The target was the uncharacterized protein YbcV from Escherichia coli.

Target sequence: MAQVAIFKEIFDQVRKDLNCELFYSELKRHNVSHYIYYLATDNIHIVLENDNTVLIKGLKKVVNVKFSRNTHLIETSYDRLKSREITFQQYRENLAKAGVFRWITNIHEHKRYYYTFDNSLLFTESIQNTTQIFPR

Starting minibinder sequence: RVYTLRAGARQVRVEVDARDLDPDRAFFVLSNYPGVDFEGARREDGKISILIDLEDDAELGDFIAILVDSKTGDVPRLLRFRVVPR

Folding the sequences together gives this model.
Amino acid sequence: MAQVAIFKEIFDQVRKDLNCELFYSELKRHNVSHYIYYLATDNIHIVLENDNTVLIKGLKKVVNVKFSRNTHLIETSYDRLKSREITFQQYRENLAKAGVFRWITNIHEHKRYYYTFDNSLLFTESIQNTTQIFPR
Amino acid sequence: RVYTLRAGARQVRVEVDARDLDPDRAFFVLSNYPGVDFEGARREDGKISILIDLEDDAELGDFIAILVDSKTGDVPRLLRFRVVPR
């Protein structure tokens, strides 16, 4: 049995309390270097400082990623999610329409990188304690 | 290419060309398709060998899985499958 249960609880906790400061500190305490969220498949791939990995399998339906590079749609969807005008599922669908296949949240850099399926960088954001963008 | 899988099949082996991939790098297979489990990906002489188990009631239809670089998260391969009745 992998240590998946620990990380599932960390993600479940931030979904409930929206305490992003605690969320990032817990990931750091467990030696997480970065995590990769595959929006298309709803999978979370956690990479530790020692290069060991933990996979959290998603439960949401697969979303088709368009062949696109629409950064404006990424930015407007990001703002709408933060203002709660759209749900996370709608955000996920909008990012897929815009060409986003996965994002990488780097814990130490405090940055999130958004990539196409062919590994082109589309969008970078700084993550901060008040930013409530996380797989939900 | 579309790989055909039969519902209820066990230990189905699928091989993926990997001659252009770093021979020292580990890969995972990710999917969310109901009733299909990917047991692992293993390097074998310029190929990656993937083992698949299907539940008897696996959902029928077409789906995509991805081959993921365990360190970088890059996706060098997209795998297309079709699940058919047993």

All structures and outcomes described here were computed rather than measured, and real binding may differ.

## Mutant 1

Val75Ile enlarged a loop residue of the starting binder, which had no reliably predicted position on the target. With this substitution, the binder was expected to grip about as tightly as before. Its placement remained too uncertain to interpret, and the starting design was retained.

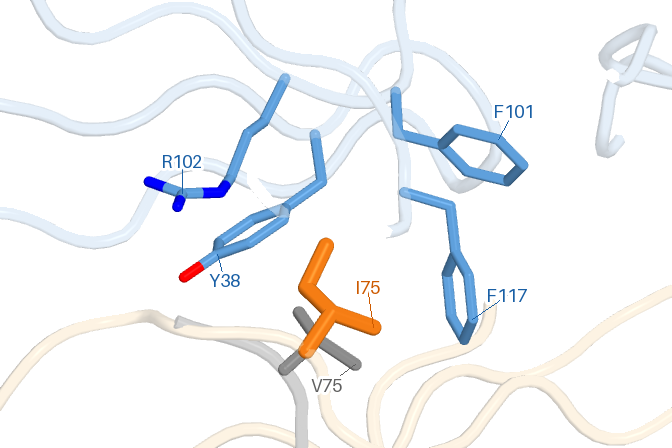
Val75Ile, with the old side chain in gray, the new one in orange, and target residues Tyr38, Phe101, Arg102 and Phe117 in blue. Each close-up shows one of several predicted models, with close polar atoms joined by dashes; only those that persist from model to model count as bonds in the text.

## Mutant 2

Glu55Arg/Val68Ser/Val75Pro altered two binder loops and, at position 68, strand 6, all without dependable contacts. The prediction made this a non-event for binding, leaving the mutant as poor as the start. No clear binding mode emerged, and the substitutions were dropped.

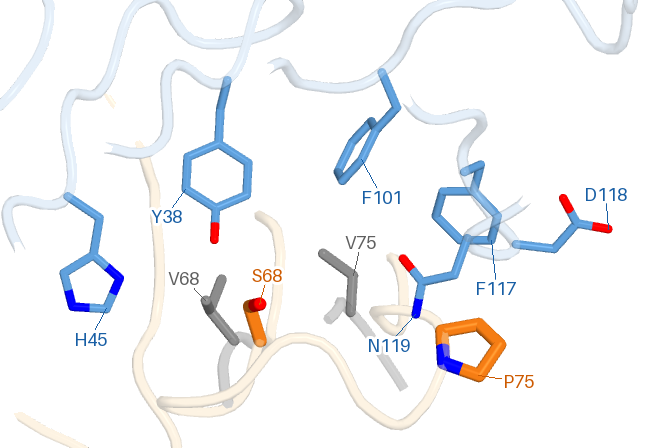
Val75Pro and Val68Ser, with target residues including Tyr38, His45, Phe101 and Phe117.

## Mutant 3

Asn32Asp/Val68Asn/Asp74Val moved a negative charge between binder loops and made position 68 polar, again where contacts were unknown. Carrying these, the binder was predicted to be no better than the start. It still could not be placed with confidence and was set aside.

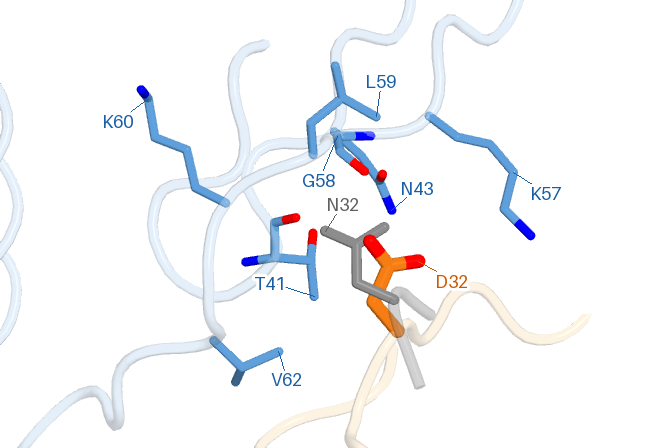
Asn32Asp, with target residues including Thr41, Asn43, Lys57 and Lys60.

## Mutant 4

Asp74Ala removed a carboxylate with no established partner from a binder loop. Once it was made, the binder was expected to grip more tightly, and this became the best design so far. Ala74 only grazed target Arg102 and Asn119, which did little to explain the gain. Losing the charge may have helped, although valine here had not rescued mutant 3.

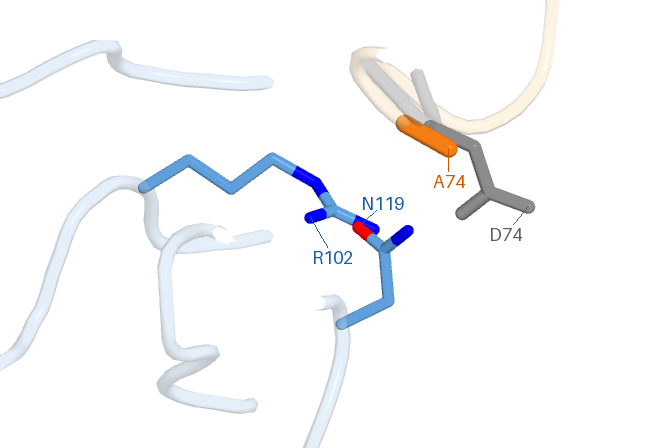
Asp74Ala beside target Arg102 and Asn119.

## Mutant 5

Ile66Leu reshaped a strand 6 side chain that rested against target Phe101. In the model this was a large gain for binding, and it was carried forward. Leu66 still met Phe101, while binder Ser31 gained a backbone hydrogen bond to target Lys57. Moving the side chain's branch away from the backbone probably let the surfaces fit better.

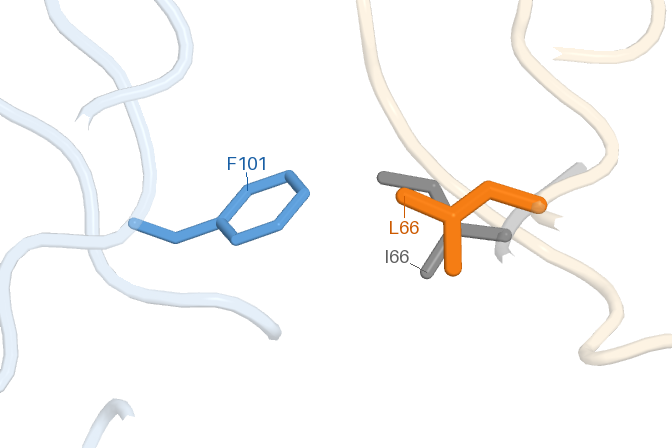
Ile66Leu beside target Phe101.

## Mutant 6

Phe28Met/Ser70Lys/Pro76Leu changed strand 3, a loop and strand 7. Binder Phe28 had leaned on target His45, Ser70 had made a backbone hydrogen bond to it, and Pro76 had no lasting contact. The mutant was predicted to be a stronger binder than the best design so far, and replaced it.

Met28 and Lys70 kept those contacts and reached target Leu55 and Thr53, respectively. Binder Asn32 engaged target Thr41, Gly58 and Lys60, while Ser31 lost its bond to target Lys57. The flexible side chains may have improved packing, but no single substitution could be credited.

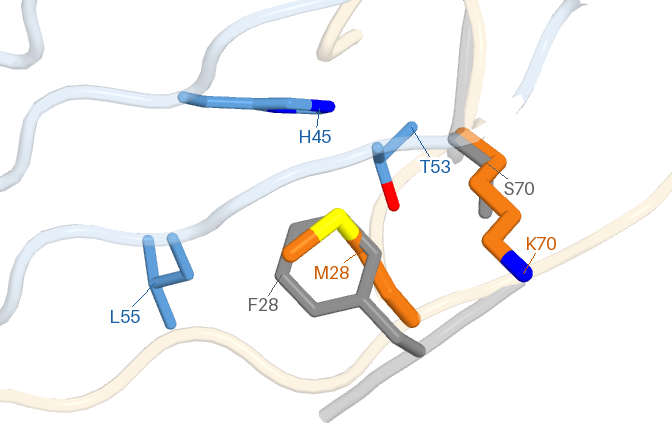
Ser70Lys and Phe28Met with target His45, Thr53 and Leu55.

## Mutant 7

Met28Glu put a charge where methionine had lain against target His45 and Leu55. The modelled grip became far looser than that of the best design so far, so methionine stayed. Glu28 hydrogen-bonded to His45 but left Leu55, and binder residues 32 and 33 lost bonds to target Lys60 and Lys57. The new bond probably could not repay the cost of stripping water from a carboxylate.

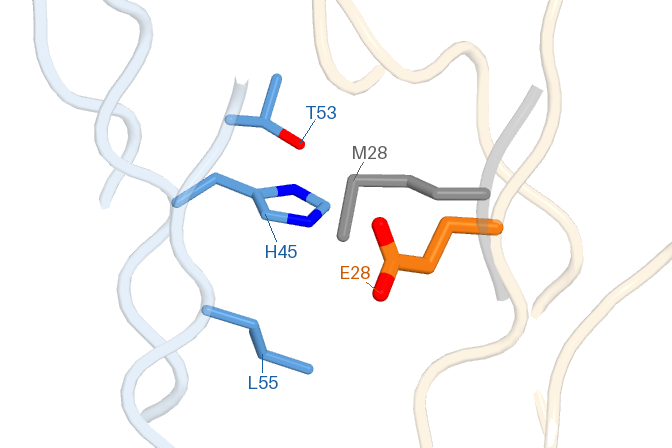
Met28Glu with target His45, Thr53 and Leu55.

## Mutant 8

Met28Glu/Asp69Asn/Thr72Ser combined that glutamate with changes to Asp69 in strand 6, which brushed target His45, and loop residue Thr72, backbone-bonded to target Arg102. The computed result was a large loss for binding, and nothing was kept. Asn69 and Ser72 preserved their contacts, whereas Glu28 touched target Leu55 but not His45. Given mutant 7, glutamate was the likeliest cause.

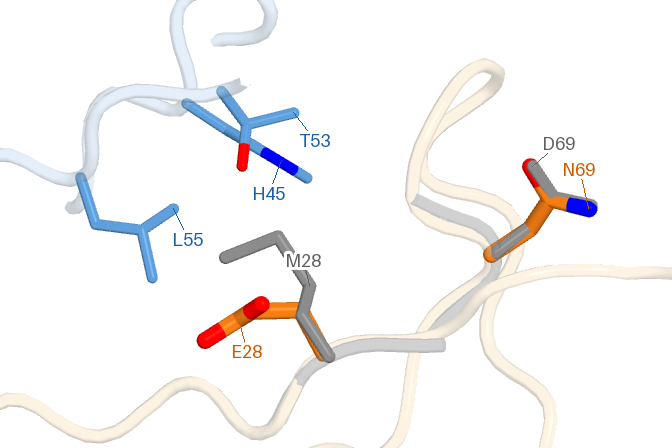
Met28Glu and Asp69Asn with target His45, Thr53 and Leu55.

## Mutant 9

Leu30Thr replaced a strand 3 leucine nestled against target Tyr38 and Leu55. Carrying it, the binder was predicted to be slightly weaker, and leucine was retained. Thr30 reached Tyr38 but not Leu55. New contacts elsewhere, including a backbone hydrogen bond between binder Ser31 and target Asn43, may have partly offset the lost hydrophobic packing.

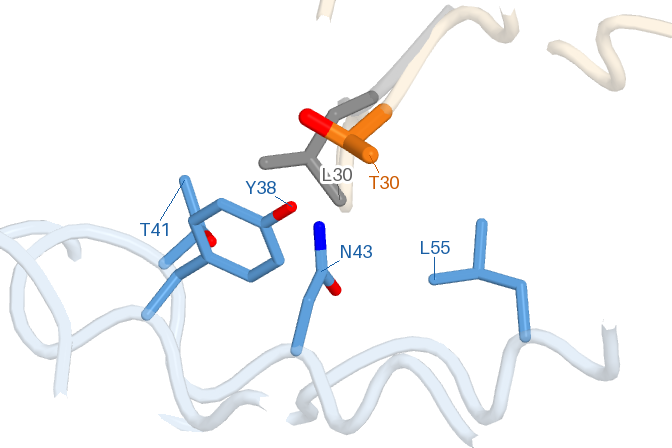
Leu30Thr with target Tyr38, Thr41, Asn43 and Leu55.

## Mutant 10

Thr72Ser alone removed a methyl group from the loop residue bonded to target Arg102. The binder was expected to hold on about as tightly as the best design so far, which stood. The hydrogen bond survived, presumably because a backbone interaction had little need of the methyl.

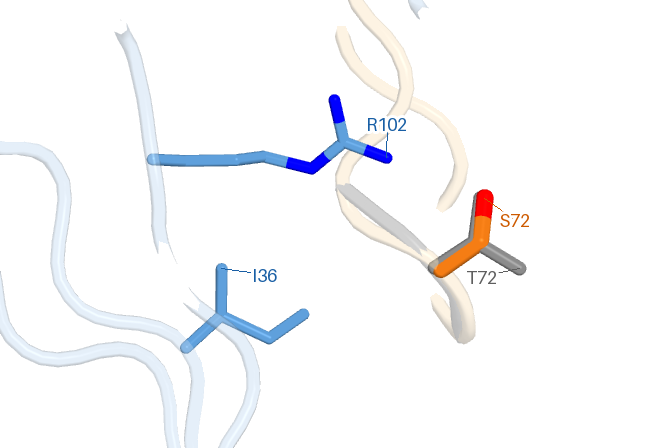
Thr72Ser beside target Ile36 and Arg102.

## Mutant 11

Leu78Thr shortened a strand 7 side chain lying on target Phe117. As modelled, it was a loss for binding and was discarded. Thr78 hardly reached the ring, and although binder Leu66 picked up that contact, packing against target Leu55 and Asp51 was reduced. Phe117 seemed to need a larger, nonpolar partner here.

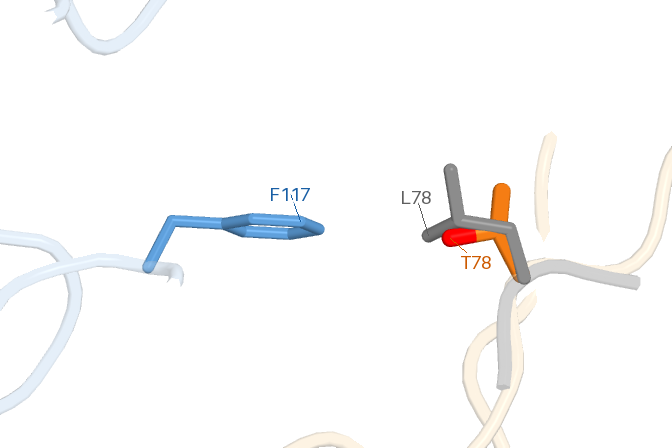
Leu78Thr beside target Phe117.

## Mutant 12

Tyr33His exchanged rings at a loop position that made a backbone hydrogen bond to target Lys57. The mutant was a stronger binder by prediction and became the best design so far. His33 kept that bond, binder Ser31 gained one to target Asn43, and binder Ile64 settled against target Thr41 and Val62. Binder Met28 lost target Leu55, and binder Asp37 lost its salt bridge to Lys57. The benefit was probably indirect, through a shift in how the binder sat.

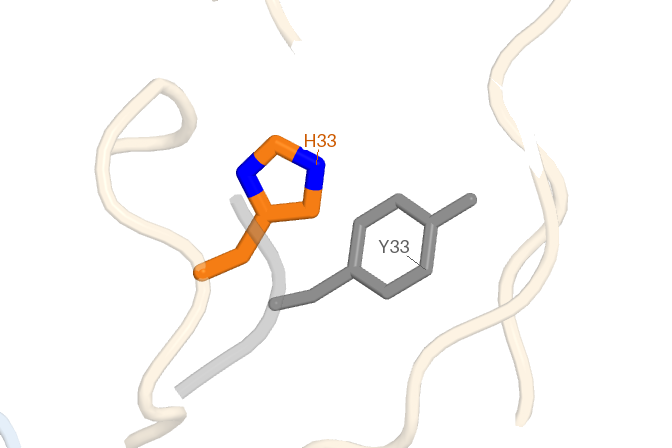
Tyr33His, with no target residue near enough to be shown.

## Mutant 13

Leu66Phe introduced a ring where leucine by then touched target Tyr38 and Phe101. Once it was made, the predicted grip was about the same, and leucine stayed. Phe66 met target Thr41, Phe101 and Phe117, but binder Leu30 and Ile64 lost packing. The extra bulk apparently traded some contacts for others.

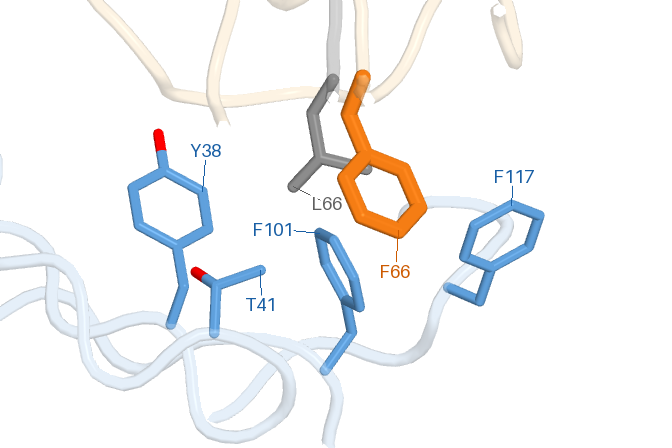
Leu66Phe with target Tyr38, Thr41, Phe101 and Phe117.

## Mutant 14

Arg19Pro/Arg25Ala/Gly46Asp changed binder loop residues that had no persistent target contact. The set was computed to be neutral for binding and was not adopted. Binder Ile64 and Leu66 lost some packing, but the new residues stayed off the interface, which probably explained why the charge changes mattered little.

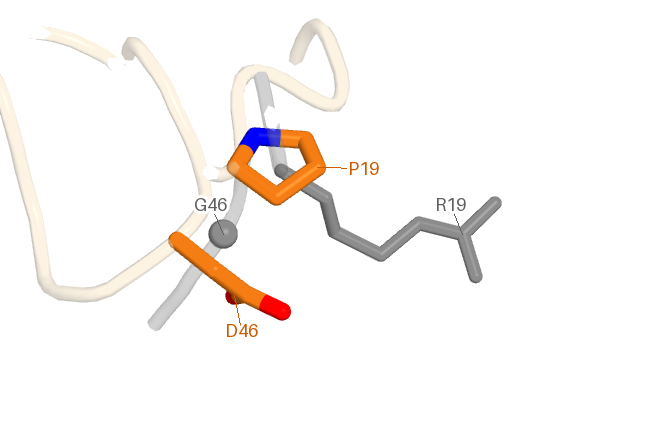
Arg19Pro and Gly46Asp, with no target residue near enough to be shown.

## Mutant 15

Arg25Ser/Leu30Thr/His33Gln altered a noncontacting loop arginine, the leucine against target Tyr38, Asn43 and Leu55, and the histidine backbone-bonded to target Lys57. Carrying these, the binder was predicted to be far weaker and was rejected. Thr30 lost Asn43, and the Ser31 and Ile64 contacts that had arrived with His33 disappeared, although Gln33 kept the backbone bond. Leu30Thr alone had cost little earlier, so replacing histidine may have compounded it.

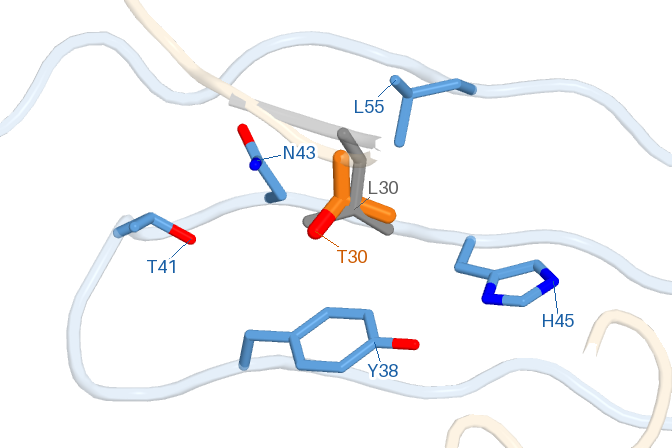
Leu30Thr with target Tyr38, Thr41, Asn43, His45 and Leu55.

## Mutant 16

Leu66Val trimmed the strand 6 residue touching target Tyr38 and Phe101. The binder was then expected to grip more loosely than the best design so far, so leucine remained. Val66 held only Phe101, and binder Ile64 lost its packing. Like isoleucine, valine branches at the beta carbon, a shape that seemed to suit this site poorly.

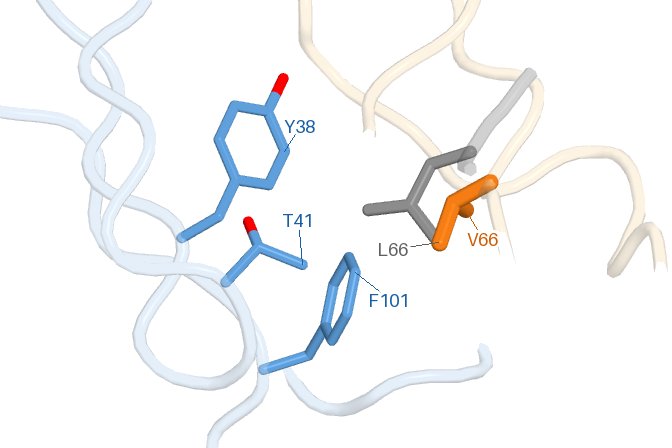
Leu66Val with target Tyr38, Thr41 and Phe101.

## Mutant 17

Val68Tyr enlarged a strand 6 residue resting on target Tyr38. The prediction was a large loss for binding, and valine was kept. Tyr68 retained Tyr38 and both touched and hydrogen-bonded to target His45, but binder Met28 and Lys70 lost their hold on that histidine. The bulky ring probably displaced more useful interactions than it supplied.

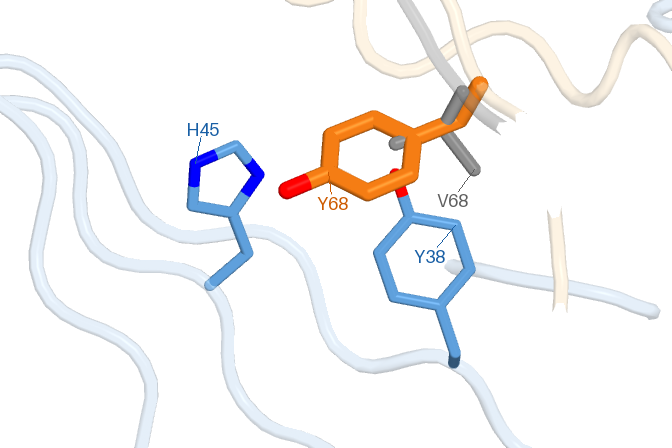
Val68Tyr beside target Tyr38 and His45.

## Mutant 18

Glu39Val removed a charge from strand 4, at a position with no stable target contact. Carrying it, the binder was predicted to be essentially no different, and it was not taken forward. Valine did not engage the target either, the likely reason for the lack of effect.

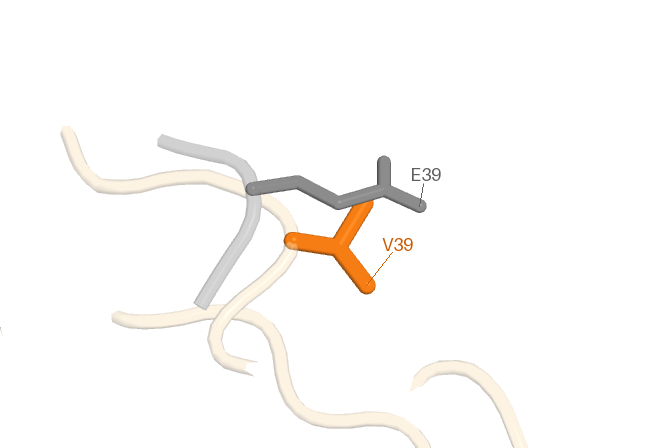
Glu39Val, with no target residue near enough to be shown.

## Mutant 19

Leu66Thr/Val68Ser/Ala74Glu put polar groups where binder Leu66 met target Tyr38 and Phe101, Val68 met Tyr38, and Ala74 skimmed target Arg102 and Asn119. With these made, the expected grip was far looser, and none was retained. Thr66 lost Tyr38, Ser68 scarcely reached it, and Glu74 lay against Asn119, while binder Thr72 lost its bond to Arg102. Reduced nonpolar cover of Tyr38 was a plausible cause, though the substitutions were not tested separately.

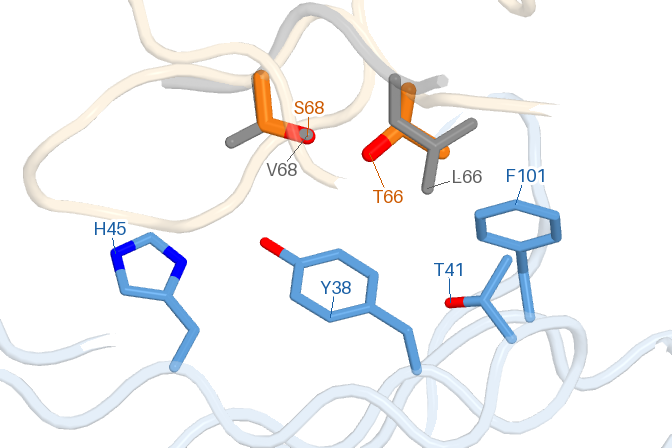
Leu66Thr and Val68Ser with target Tyr38, Thr41, His45 and Phe101.

## The final design

The best design overall was mutant 12, which carried Phe28Met/Tyr33His/Ile66Leu/Ser70Lys/Asp74Ala/Pro76Leu. It had a confidently modelled interface and was predicted to bind far better than the start.

Final sequence: RVYTLRAGARQVRVEVDARDLDPDRAFMVLSNHPGVDFEGARREDGKISILIDLEDDAELGDFIALLVDKKTGAVLRLLRFRVVPR

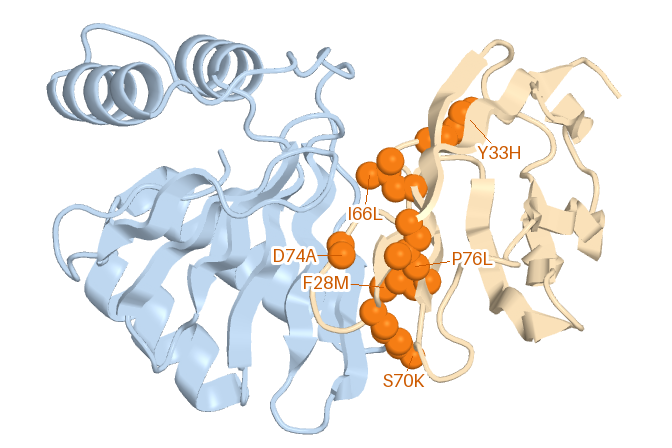
The final complex, with the target in pale blue, the binder in pale orange and the side chains that differ from the start as orange spheres.

## What YbcV wanted from a binder

The predictions favored nonpolar side chains on the binder's strands: methionine at 28 against target His45, leucine at 30 against Tyr38 and Leu55, compact valine at 68 against Tyr38, and leucine at 78 against Phe117. Binder position 66, facing target Phe101, did best with leucine or phenylalanine. Binder Ile64 and Val75 extended this packing.

Around it, binder residues 31 to 33, 36, 70 to 73 and 75 made hydrogen bonds involving backbone atoms, and Lys71 formed a salt bridge with target Asp51. Histidine at 33 and alanine at 74 were favored, probably for indirect reasons.

The predictions argued against glutamate at 28, beta-branched residues at 66, tyrosine at 68, and threonine at 78 or, more mildly, at 30. They also gave no support to adding a hydrogen bond to target His45 at the expense of the surrounding contacts.